# A nanobody against an SMP-30/gluconolactonase/LRE family protein

The target, a Chloroflexota protein of this family or possibly one domain of it: MEVAPLHTRVEKQIQTAAGEIVLESHGGFPKDESNLYLLGADGKVIWKAEKPDPRTLYSRIKLNDDYTLSTYTINGHLCELDLKTGKIISSSSLS

The starting nanobody (VHH): EVQLVESGGGTVQPGGSLRLSCEVSGTISSNPRMGWDRQAPGKQRELVATIATSGRIIYADSVKGRFAISRDKDKNTVYLEMNNLKPEDTAVYYCDVTAESLVTGLPVISWGQGTQVTVSS

Modelled complex:
């Protein structure tokens, strides 16, 4: 699926049956929004990922074998997200 | 291709208990994630509990210590024990399964039709 980015460029896409999980590059992305989202086949955003801190952005994602989404923020949070909703189901600080 | 059948809902008084069951049938990959979501009137659907094939369990903060999720791997059945129920727990409870589609190879989420839980005096 071709994805038109919201603000920066597409860093990574993960395909699901519901659409594309999109991570945009955090450099230049507005910190009051989320650079990680699920985009439906109709081009509409299904969810924007919850952030552990409103002033951070995501830098990496991985879909786990157990269908959680492992994520890392630029300020050092490691989060697992619920694939259905994009909400945080576990979070820890690496600092 | 996957069918989910919830049971066990009903009406109880505050402090009461219910046990929800969900049988999953049809063609399903070997490593599904199973769980429960709920939707109260006028609110968005929210995660209640989820269990991975590894046995790792995650609960919403609002139900920790009161609800227990478990799974019977041999029967592809997931359970939700709900104790010390509060009026705030009133919602339609949906069973869910996330698994790889055997047709496309992509992660797919399936939900049941839901079962009503009502907590009222």
């Amino acid at each position: 699926m071709e994805v038109a980015p919201l603000h920066t460029r597409v860093e990574k896409q993960i395909q699901t049956a519901a659409g594309e999980i999109v991570l945009e590059s955090h450099g230049g992305f507005p910190k009051d929004e989320s650079n990680l989202y699920l985009l439906g086949a109709d081009g509409k955003v299904i969810w924007k990922a919850e952030k552990p801190d409103p002033r951070t952005l995501y830098s990496r994602i991985k879909l786990n074998d157990d269908y959680t989404l492992s994520t890392y923020t630029i300020n050092g949070h490691l989060c697992e997200l619920d694939l259905k909703t994009g909400k945080i189901i576990s979070s820890s600080s690496l600092s | 291709e996957v069918q989910l059948v919830e049971s066990g809902g009903g009406t109880v008084q505050p402090g009461g208990s219910l046990r929800l069951s969900c049988e999953v049938s049809g063609t399903i990959s070997s490593n599904p994630r199973m769980g429960w979501d709920r939707q109260a009137p006028g609110k968005q659907r929210e995660l209640v509990a989820t269990i991975a094939t590894s046995g790792r369990i995650i609960y919403a903060d609002s139900v920790k210590g009161r609800f227990a999720i478990s799974r019977d791997k041999d029967k592809n059945t997931v359970y939700l024990e709900m104790n010390n129920l509060k009026p705030e727990d009133t919602a339609v409870y949906y069973c869910d399964v996330t698994a790889e589609s055997l047709v496309t190879g992509l992660p797919v989420i399936s939900w049941g039709q839901g079962t009503q839980v009502t907590v009222s005096s």

## The site

The site spans strands and loops, including the target's Q15–A18, D65–T68 and E80–I89. Initially, the nanobody's CDR3 lies along target Q15–A17, Y67 and K84, while CDR2 reaches target E80 and I89. Salt bridges join binder R33 to target D66, binder R56 to target E80, and binder D37 and D96 to target K84. Numbering is sequential along each chain, not an antibody scheme.

Every structure and outcome here is a computational prediction, with no binding measured. Each mutant is built on the best design so far and compared with it; mutations are always in the binder.

## Binder contacts around target I89, Y67 and D66

I58H+A99Y changes a CDR2 residue that packs against target I89 and a CDR3 residue that only grazes target Y67. Predicted affinity rises, and both mutations are carried forward. H58 keeps the packing and adds a hydrogen bond to the backbone of I89, while Y99 stays at the fringe. Binder D37 also ceases to sit near the like charge of target D82. The new bond may help, but neither mutation is tested alone.

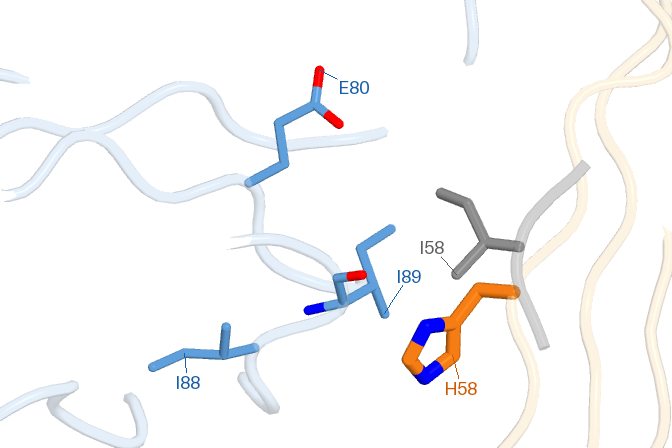
I58H beside target E80, I88 and I89, with the old side chain gray, the new one orange and target residues blue, as in all close-ups. Only one of the repeated predictions is pictured each time, with dashes for its possible hydrogen bonds; some don't hold up in repeat predictions, and the text doesn't count them.

D96N+P107K alters two CDR3 positions. D96 forms a salt bridge with target K84; P107 rests on target T16 and Y67 and makes a backbone-to-backbone hydrogen bond with A17. The mutant is a far poorer predicted binder, with no reliable placement on the target. Asparagine cannot form the salt bridge, and lysine lacks the ring that restrains the loop, so either could be responsible.

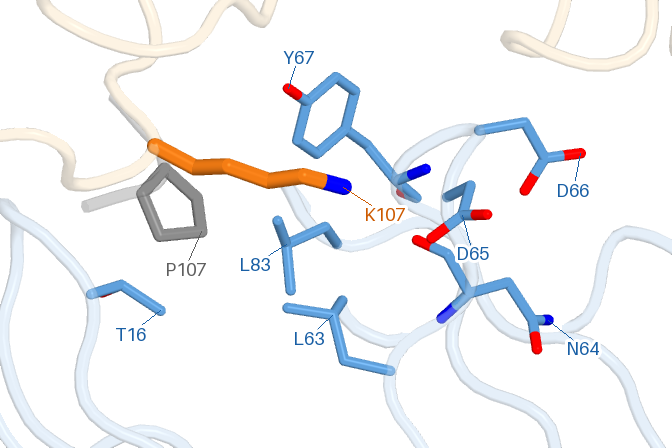
P107K, overlaid on the earlier design's pose, near target T16, L63 and Y67.

In S30V+A52Y, the original residues make only glancing contact, S30 in CDR1 with target Y67 and A52 in CDR2 with target D66. Predicted affinity falls sharply, and the pose becomes uncertain. Such light contacts do not explain the loss, though tyrosine may need more room than alanine leaves.

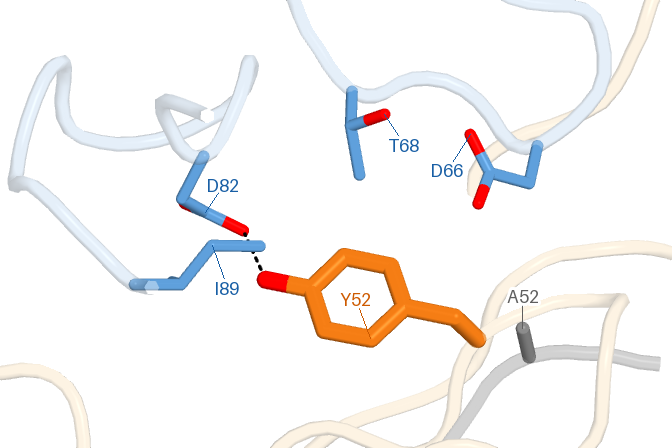
A52Y with target D66, T68, D82 and I89.

R33E reverses the charge of a CDR1 residue that forms a salt bridge with target D66, hydrogen-bonds to its backbone and packs against Y67 and T68. This is a much poorer predicted binder, with no convincing complex. The likely reason is that glutamate both breaks the bridge and brings negative charge toward the acidic D66 and D82.

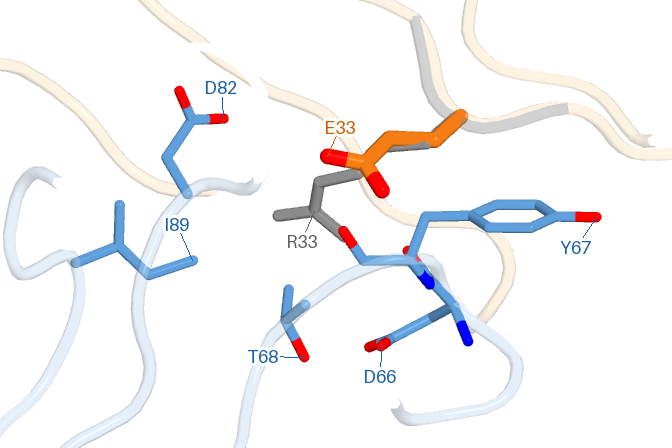
R33E, overlaid on the earlier design's pose, among target D66, Y67, T68 and D82.

## CDR3 at target K84, and the neighbouring loops

I109F replaces a CDR3 residue whose only packing partner is target K84. Predicted affinity rises, and F109 joins the best design so far. The ring keeps K84 and also reaches target T16, A18 and L83, while binder P107 gains contact with L83. Phenylalanine appears to span a largely nonpolar patch that isoleucine leaves uncovered. Lysine suits such packing because its charge sits at the end of a hydrocarbon chain.

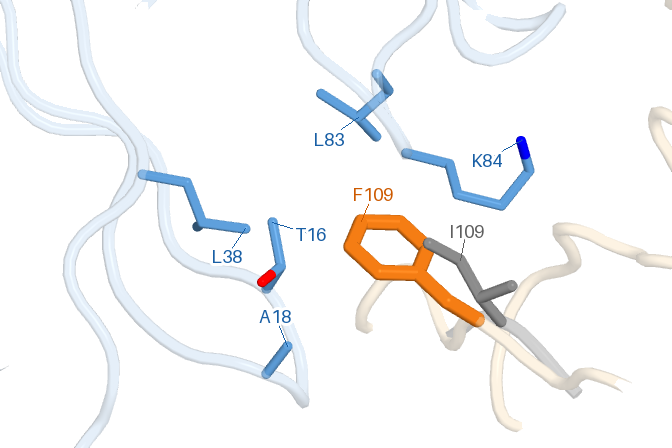
I109F among target T16, A18, L38, L83 and K84.

H58I+F109D restores isoleucine where histidine bonds to the backbone of target I89, and removes the ring lying across target T16, A18, L83 and K84. The result is a poorer predicted binder. I58 packs on target T68, E80 and I89, and D109 forms a salt bridge with K84 but touches nothing else. The pose shifts: binder R33 trades target D66 for D82, and binder D37 loses its bridge to K84. A new charge pair evidently need not repay what is lost around it.

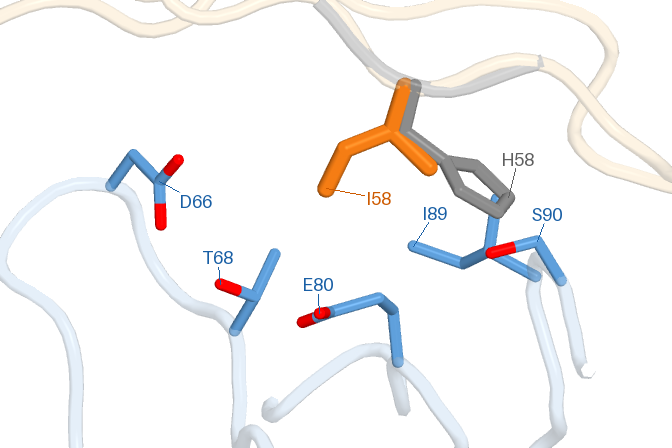
H58I near target T68, E80 and I89, with the old binder overlaid on the new pose.

R33L+T98S changes the arginine paired with target D66 and a CDR3 threonine that leans on target Y67. Predicted affinity drops steeply, leaving no dependable pose. Leucine offers neither charge nor side-chain hydrogen bonds, and serine lacks threonine's methyl group. Both losses could contribute.

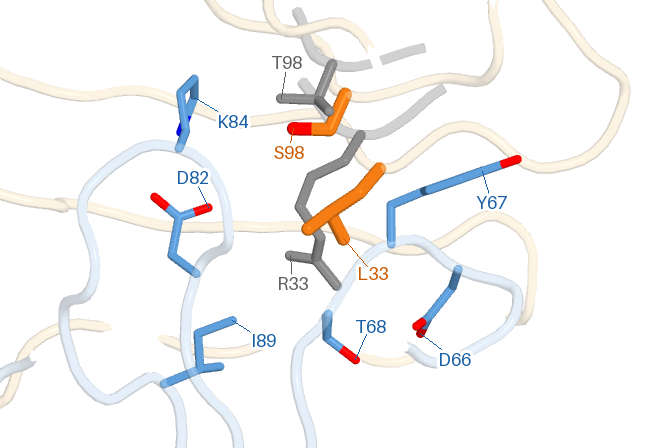
R33L+T98S with target D66, Y67, T68, D82 and K84.

T50K lengthens a CDR2 residue that just brushes target D82 and I89. It is a far poorer predicted binder and finds no clear position on the target. Lysine near aspartate looks attractive on paper, but there may be no space for a long, charged side chain here.

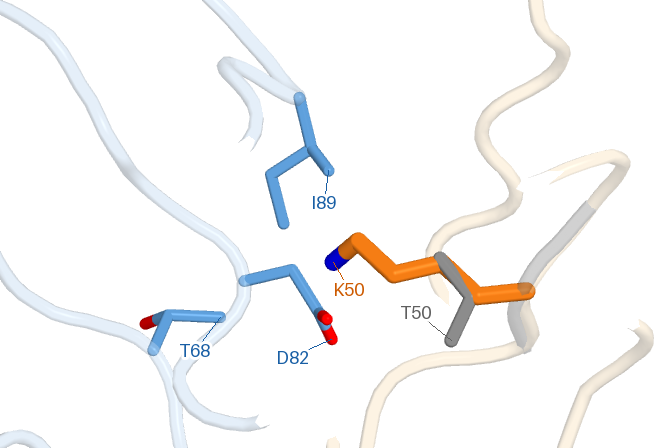
T50K, overlaid on the earlier design's pose, near target T68, D82 and I89.

R33Y puts an aromatic ring in place of the arginine that engages target D66 and Y67. Predicted affinity falls. Y33 packs against target T68 and D82 and hydrogen-bonds to D82, but the D66 contacts disappear, as does a bond from binder N31 to the backbone of target D65. Tyrosine can donate a hydrogen bond to an acid, which may explain why it fares less badly than glutamate, yet it cannot supply positive charge.

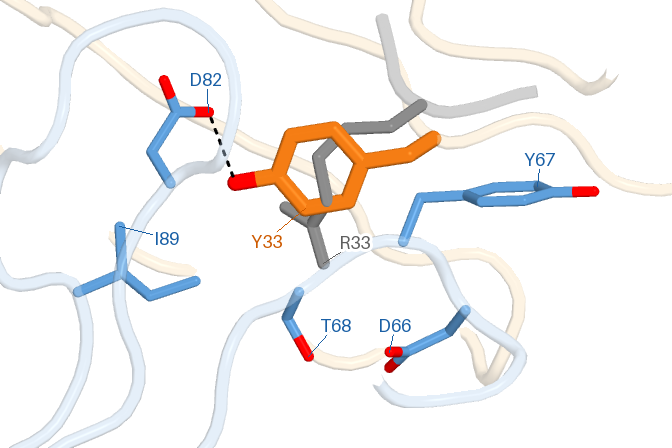
R33Y among target D66, Y67, T68 and D82.

L106H+F109V changes the CDR3 leucine lying on target Q15 and T16, along with the phenylalanine spanning T16, A18, L83 and K84. This mutant is a poorer predicted binder. H106 keeps leucine's partners and adds a hydrogen bond to Q15, and binder P107 picks up target L63, but V109 reaches only K84. Lost coverage at 109 is a plausible cause, although histidine may carry its own cost.

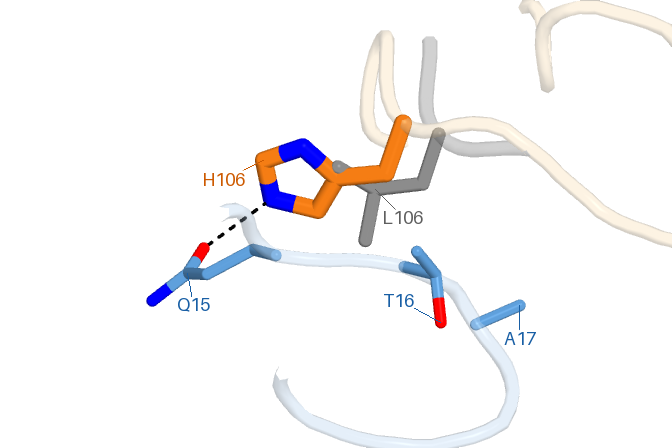
L106H beside target Q15, T16 and A17.

## The edges and centre of the interface

H58Y+Y99F exchanges two rings: H58 packs and hydrogen-bonds at target I89, and Y99 skims target Y67. Predicted affinity is essentially unchanged, so the best design so far stands. Y58 still packs on I89 but bonds to the backbone of target I88, and F99 remains peripheral. One backbone bond seems to substitute for another, and the hydroxyl at 99 appears dispensable, unless the two changes cancel.

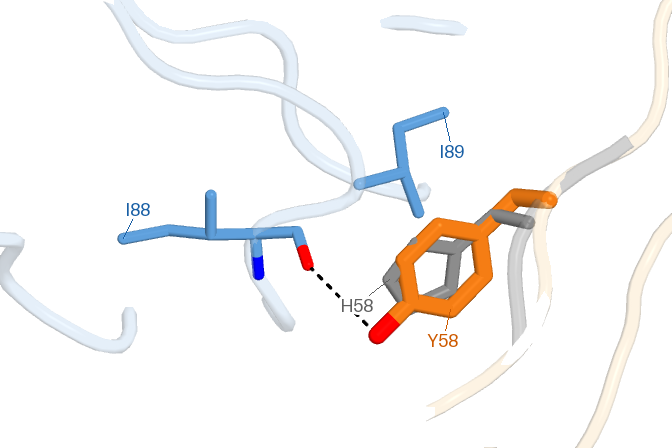
H58Y beside target I88 and I89.

R33I+F109D replaces both the salt-bridge partner of target D66 and the ring covering target T16, A18, L83 and K84. Predicted affinity falls a long way, and no trustworthy pose emerges. D109 still allowed a defined complex when paired with I58, so giving up the arginine probably adds to the damage.

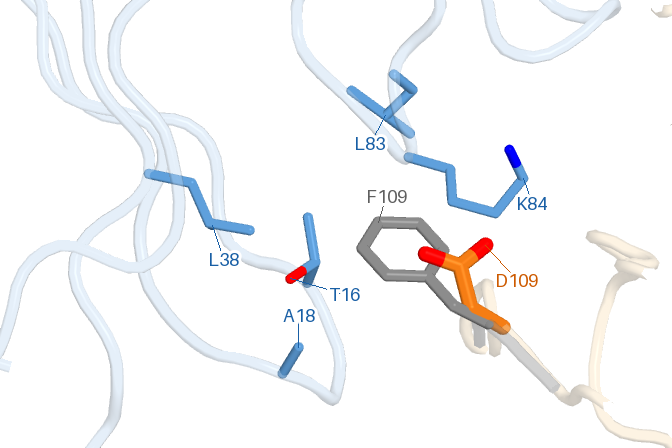
F109D, overlaid on the earlier design's pose, among target T16, A18, L83 and K84.

T98K+L106Q alters CDR3 where T98 meets target Y67 and L106 meets target Q15 and T16. The outcome is a much poorer predicted binder whose placement is unresolved. Lysine could crowd Y67 or be repelled by target K84, while glutamine makes a nonpolar contact polar. Their effects cannot be separated.

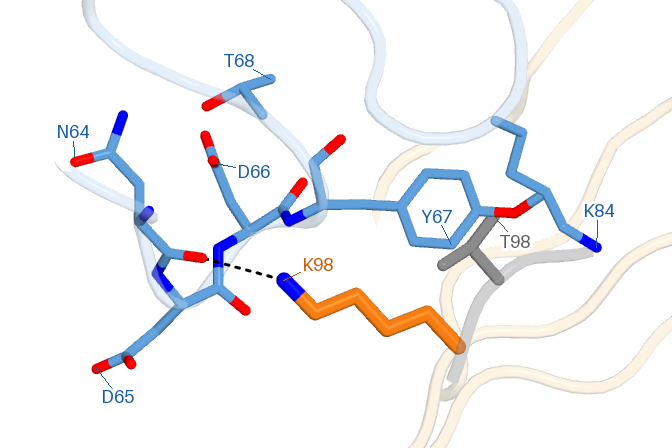
T98K with target D65, D66, Y67 and K84.

P107E+F109L changes two residues that share target T16 and L83. P107 also contacts target Y67 and the backbone of A17, and F109 contacts A18 and K84. Predicted affinity falls heavily, with no well-defined complex. Leucine is at least hydrophobic, whereas glutamate loosens the backbone and brings charge to a fairly nonpolar surface. That makes P107E the likelier culprit, without proving it.

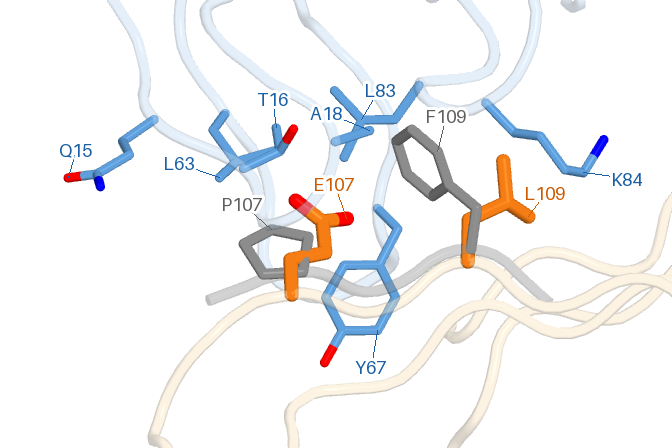
P107E+F109L, overlaid on the earlier design's pose, near target T16, A18, Y67, L83 and K84.

## CDR1 and CDR2 along the target's loops

P32K+H58W replaces a CDR1 proline with no consistent target contact and the histidine at target I89. The mutant is a better predicted binder, and both mutations are kept. K32 hydrogen-bonds to the backbone of target D65 and packs against Y67. W58 gives up histidine's hydrogen bond but covers target K87 as well as I89.

Nearby, binder R33 packs on target D66 and T68 but loses its backbone bond to D66, and binder E100 packs on Y67. The bond from binder N31 to target D65 and the bridge from binder D37 to target K84 are lost. Lysine plausibly suits the acidic loop, and tryptophan offers a broader packing surface, but the credit belongs to the pair.

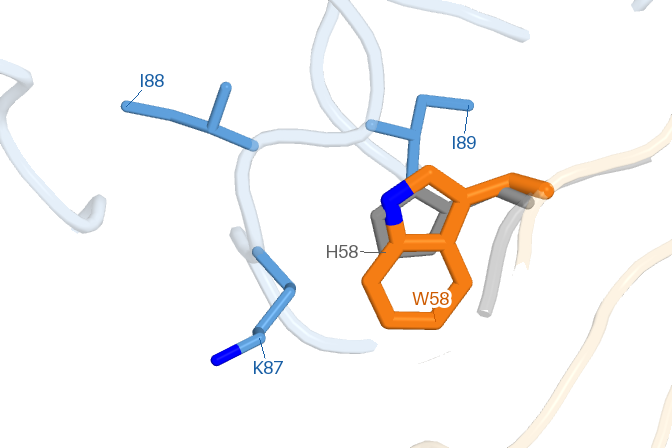
H58W beside target K87, I88 and I89.

T50A trims a residue that now has no persistent contact with the target. Predicted affinity falls. A50 makes no steady contact either, but binder R33 switches its salt bridge from target D66 to D82, binder K32 loses its bond to target D65, and binder D37 comes near the like charge of D82. Since both lysine and alanine do worse, threonine may be the size needed to position its neighbours.

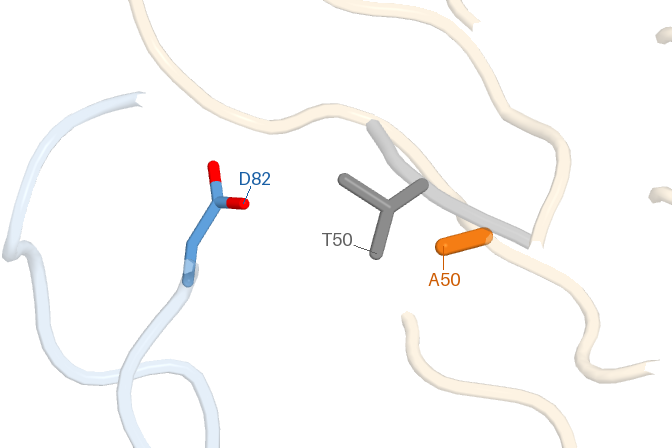
T50A with target D82.

## CDR3 along target Q15–A18, and the flanking contacts

L106N+P107Q changes the adjacent residues that cover target Q15, T16, Y67 and L83 and bond to the backbone of A17. This is a far poorer predicted binder, without a credible pose. Two polar amides probably match the surface less well, and removing proline may release the loop's shape. Every replacement of P107 has ended this way, though always alongside another mutation.

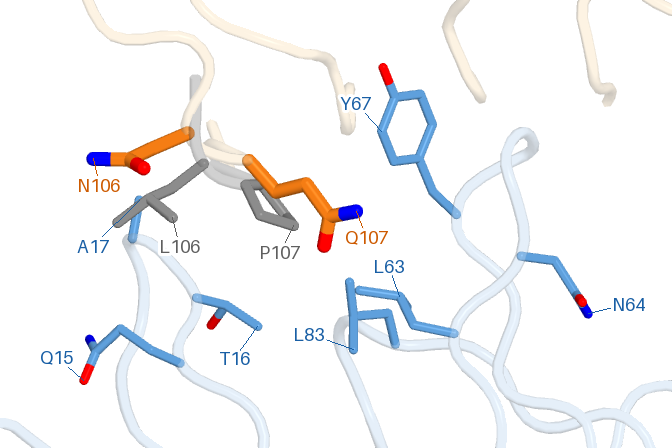
L106N+P107Q near target Q15, T16, A17, Y67 and L83.

D96E+L106T lengthens the acid paired with target K84 and shortens the residue on target Q15 and T16. Predicted affinity falls markedly. Both new residues retain those partners, but E96 now approaches the negative charge of target D82, and binder K32 loses its hold on target D65 and Y67. Repulsion and thinner packing may both matter. A salt bridge can survive in a design that fares much worse overall.

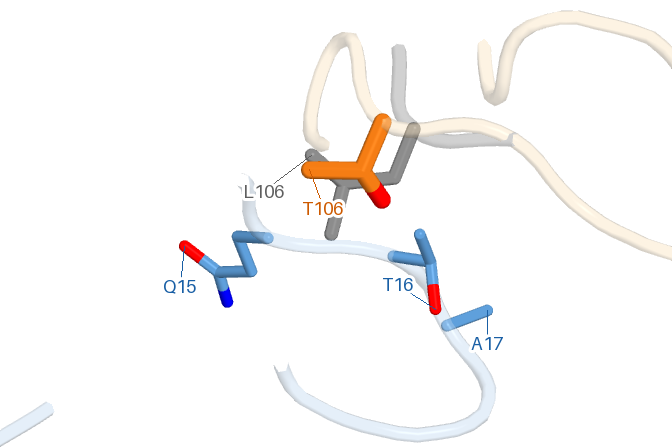
L106T beside target Q15, T16 and A17.

W58F+F109S shrinks the ring on target K87 and I89 and removes the one across target T16, A18, L83 and K84. The mutant is a much poorer predicted binder. F58 packs on target E80, I89 and S90, while S109 touches only K84; binder K32 again loses target D65 and Y67. As with aspartate and valine, the small residue at 109 leaves the patch uncovered, although F58 may share the blame.

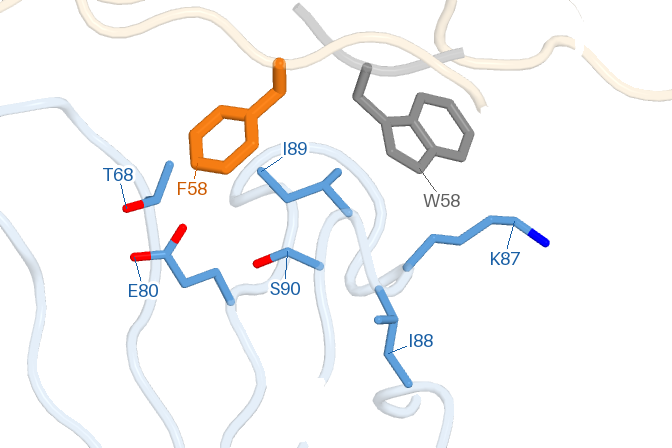
W58F near target E80, K87, I89 and S90.

## What the target wants from a binder

The best design overall carries P32K+I58W+A99Y+I109F. It is a far better predicted binder than the starting nanobody, and its modelled interface is of moderate confidence.

Its sequence: EVQLVESGGGTVQPGGSLRLSCEVSGTISSNKRMGWDRQAPGKQRELVATIATSGRIWYADSVKGRFAISRDKDKNTVYLEMNNLKPEDTAVYYCDVTYESLVTGLPVFSWGQGTQVTVSS

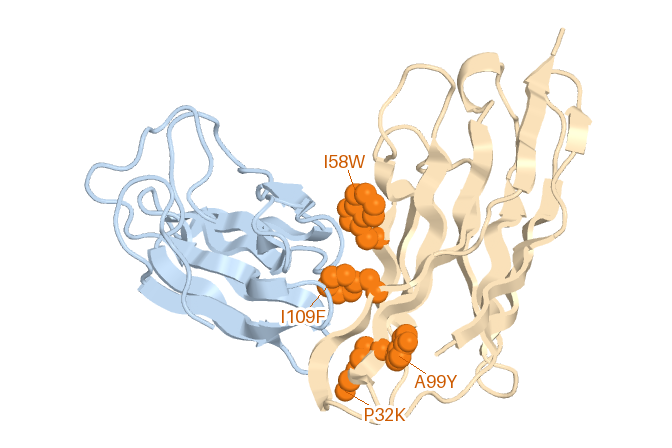
The whole final complex, with the target pale blue, the binder pale orange and side chains that differ from the start as orange spheres.

The predictions favor a large aromatic side chain at binder 109, spanning target T16, A18, L83 and K84; this is the one gain isolated by a single mutation. Beside it they favor nonpolar L106 and rigid P107 along target Q15–A17, compact T98 against target Y67, and aspartate at 96 facing target K84. The evidence for those four comes only from paired mutations.

At the target's acidic D65–D66 loop, they favor positive charge: arginine at binder 33, which no tested replacement matches, and probably lysine at 32. At binder 58 they lean toward a ring over target I89, with tryptophan also reaching K87, though its benefit is not separated from that of K32. Binder R56 pairs with target E80, and framework L47 and W111 add packing, but none of these is tested. Position 99 seems to accept either tyrosine or phenylalanine.

The predictions discourage bringing acidic side chains toward target D66 or D82, shrinking F109, and making the 106–107 segment polar. They also favor leaving T50 alone and, less certainly, keeping S30 and A52: a residue with little direct contact is not necessarily free to change.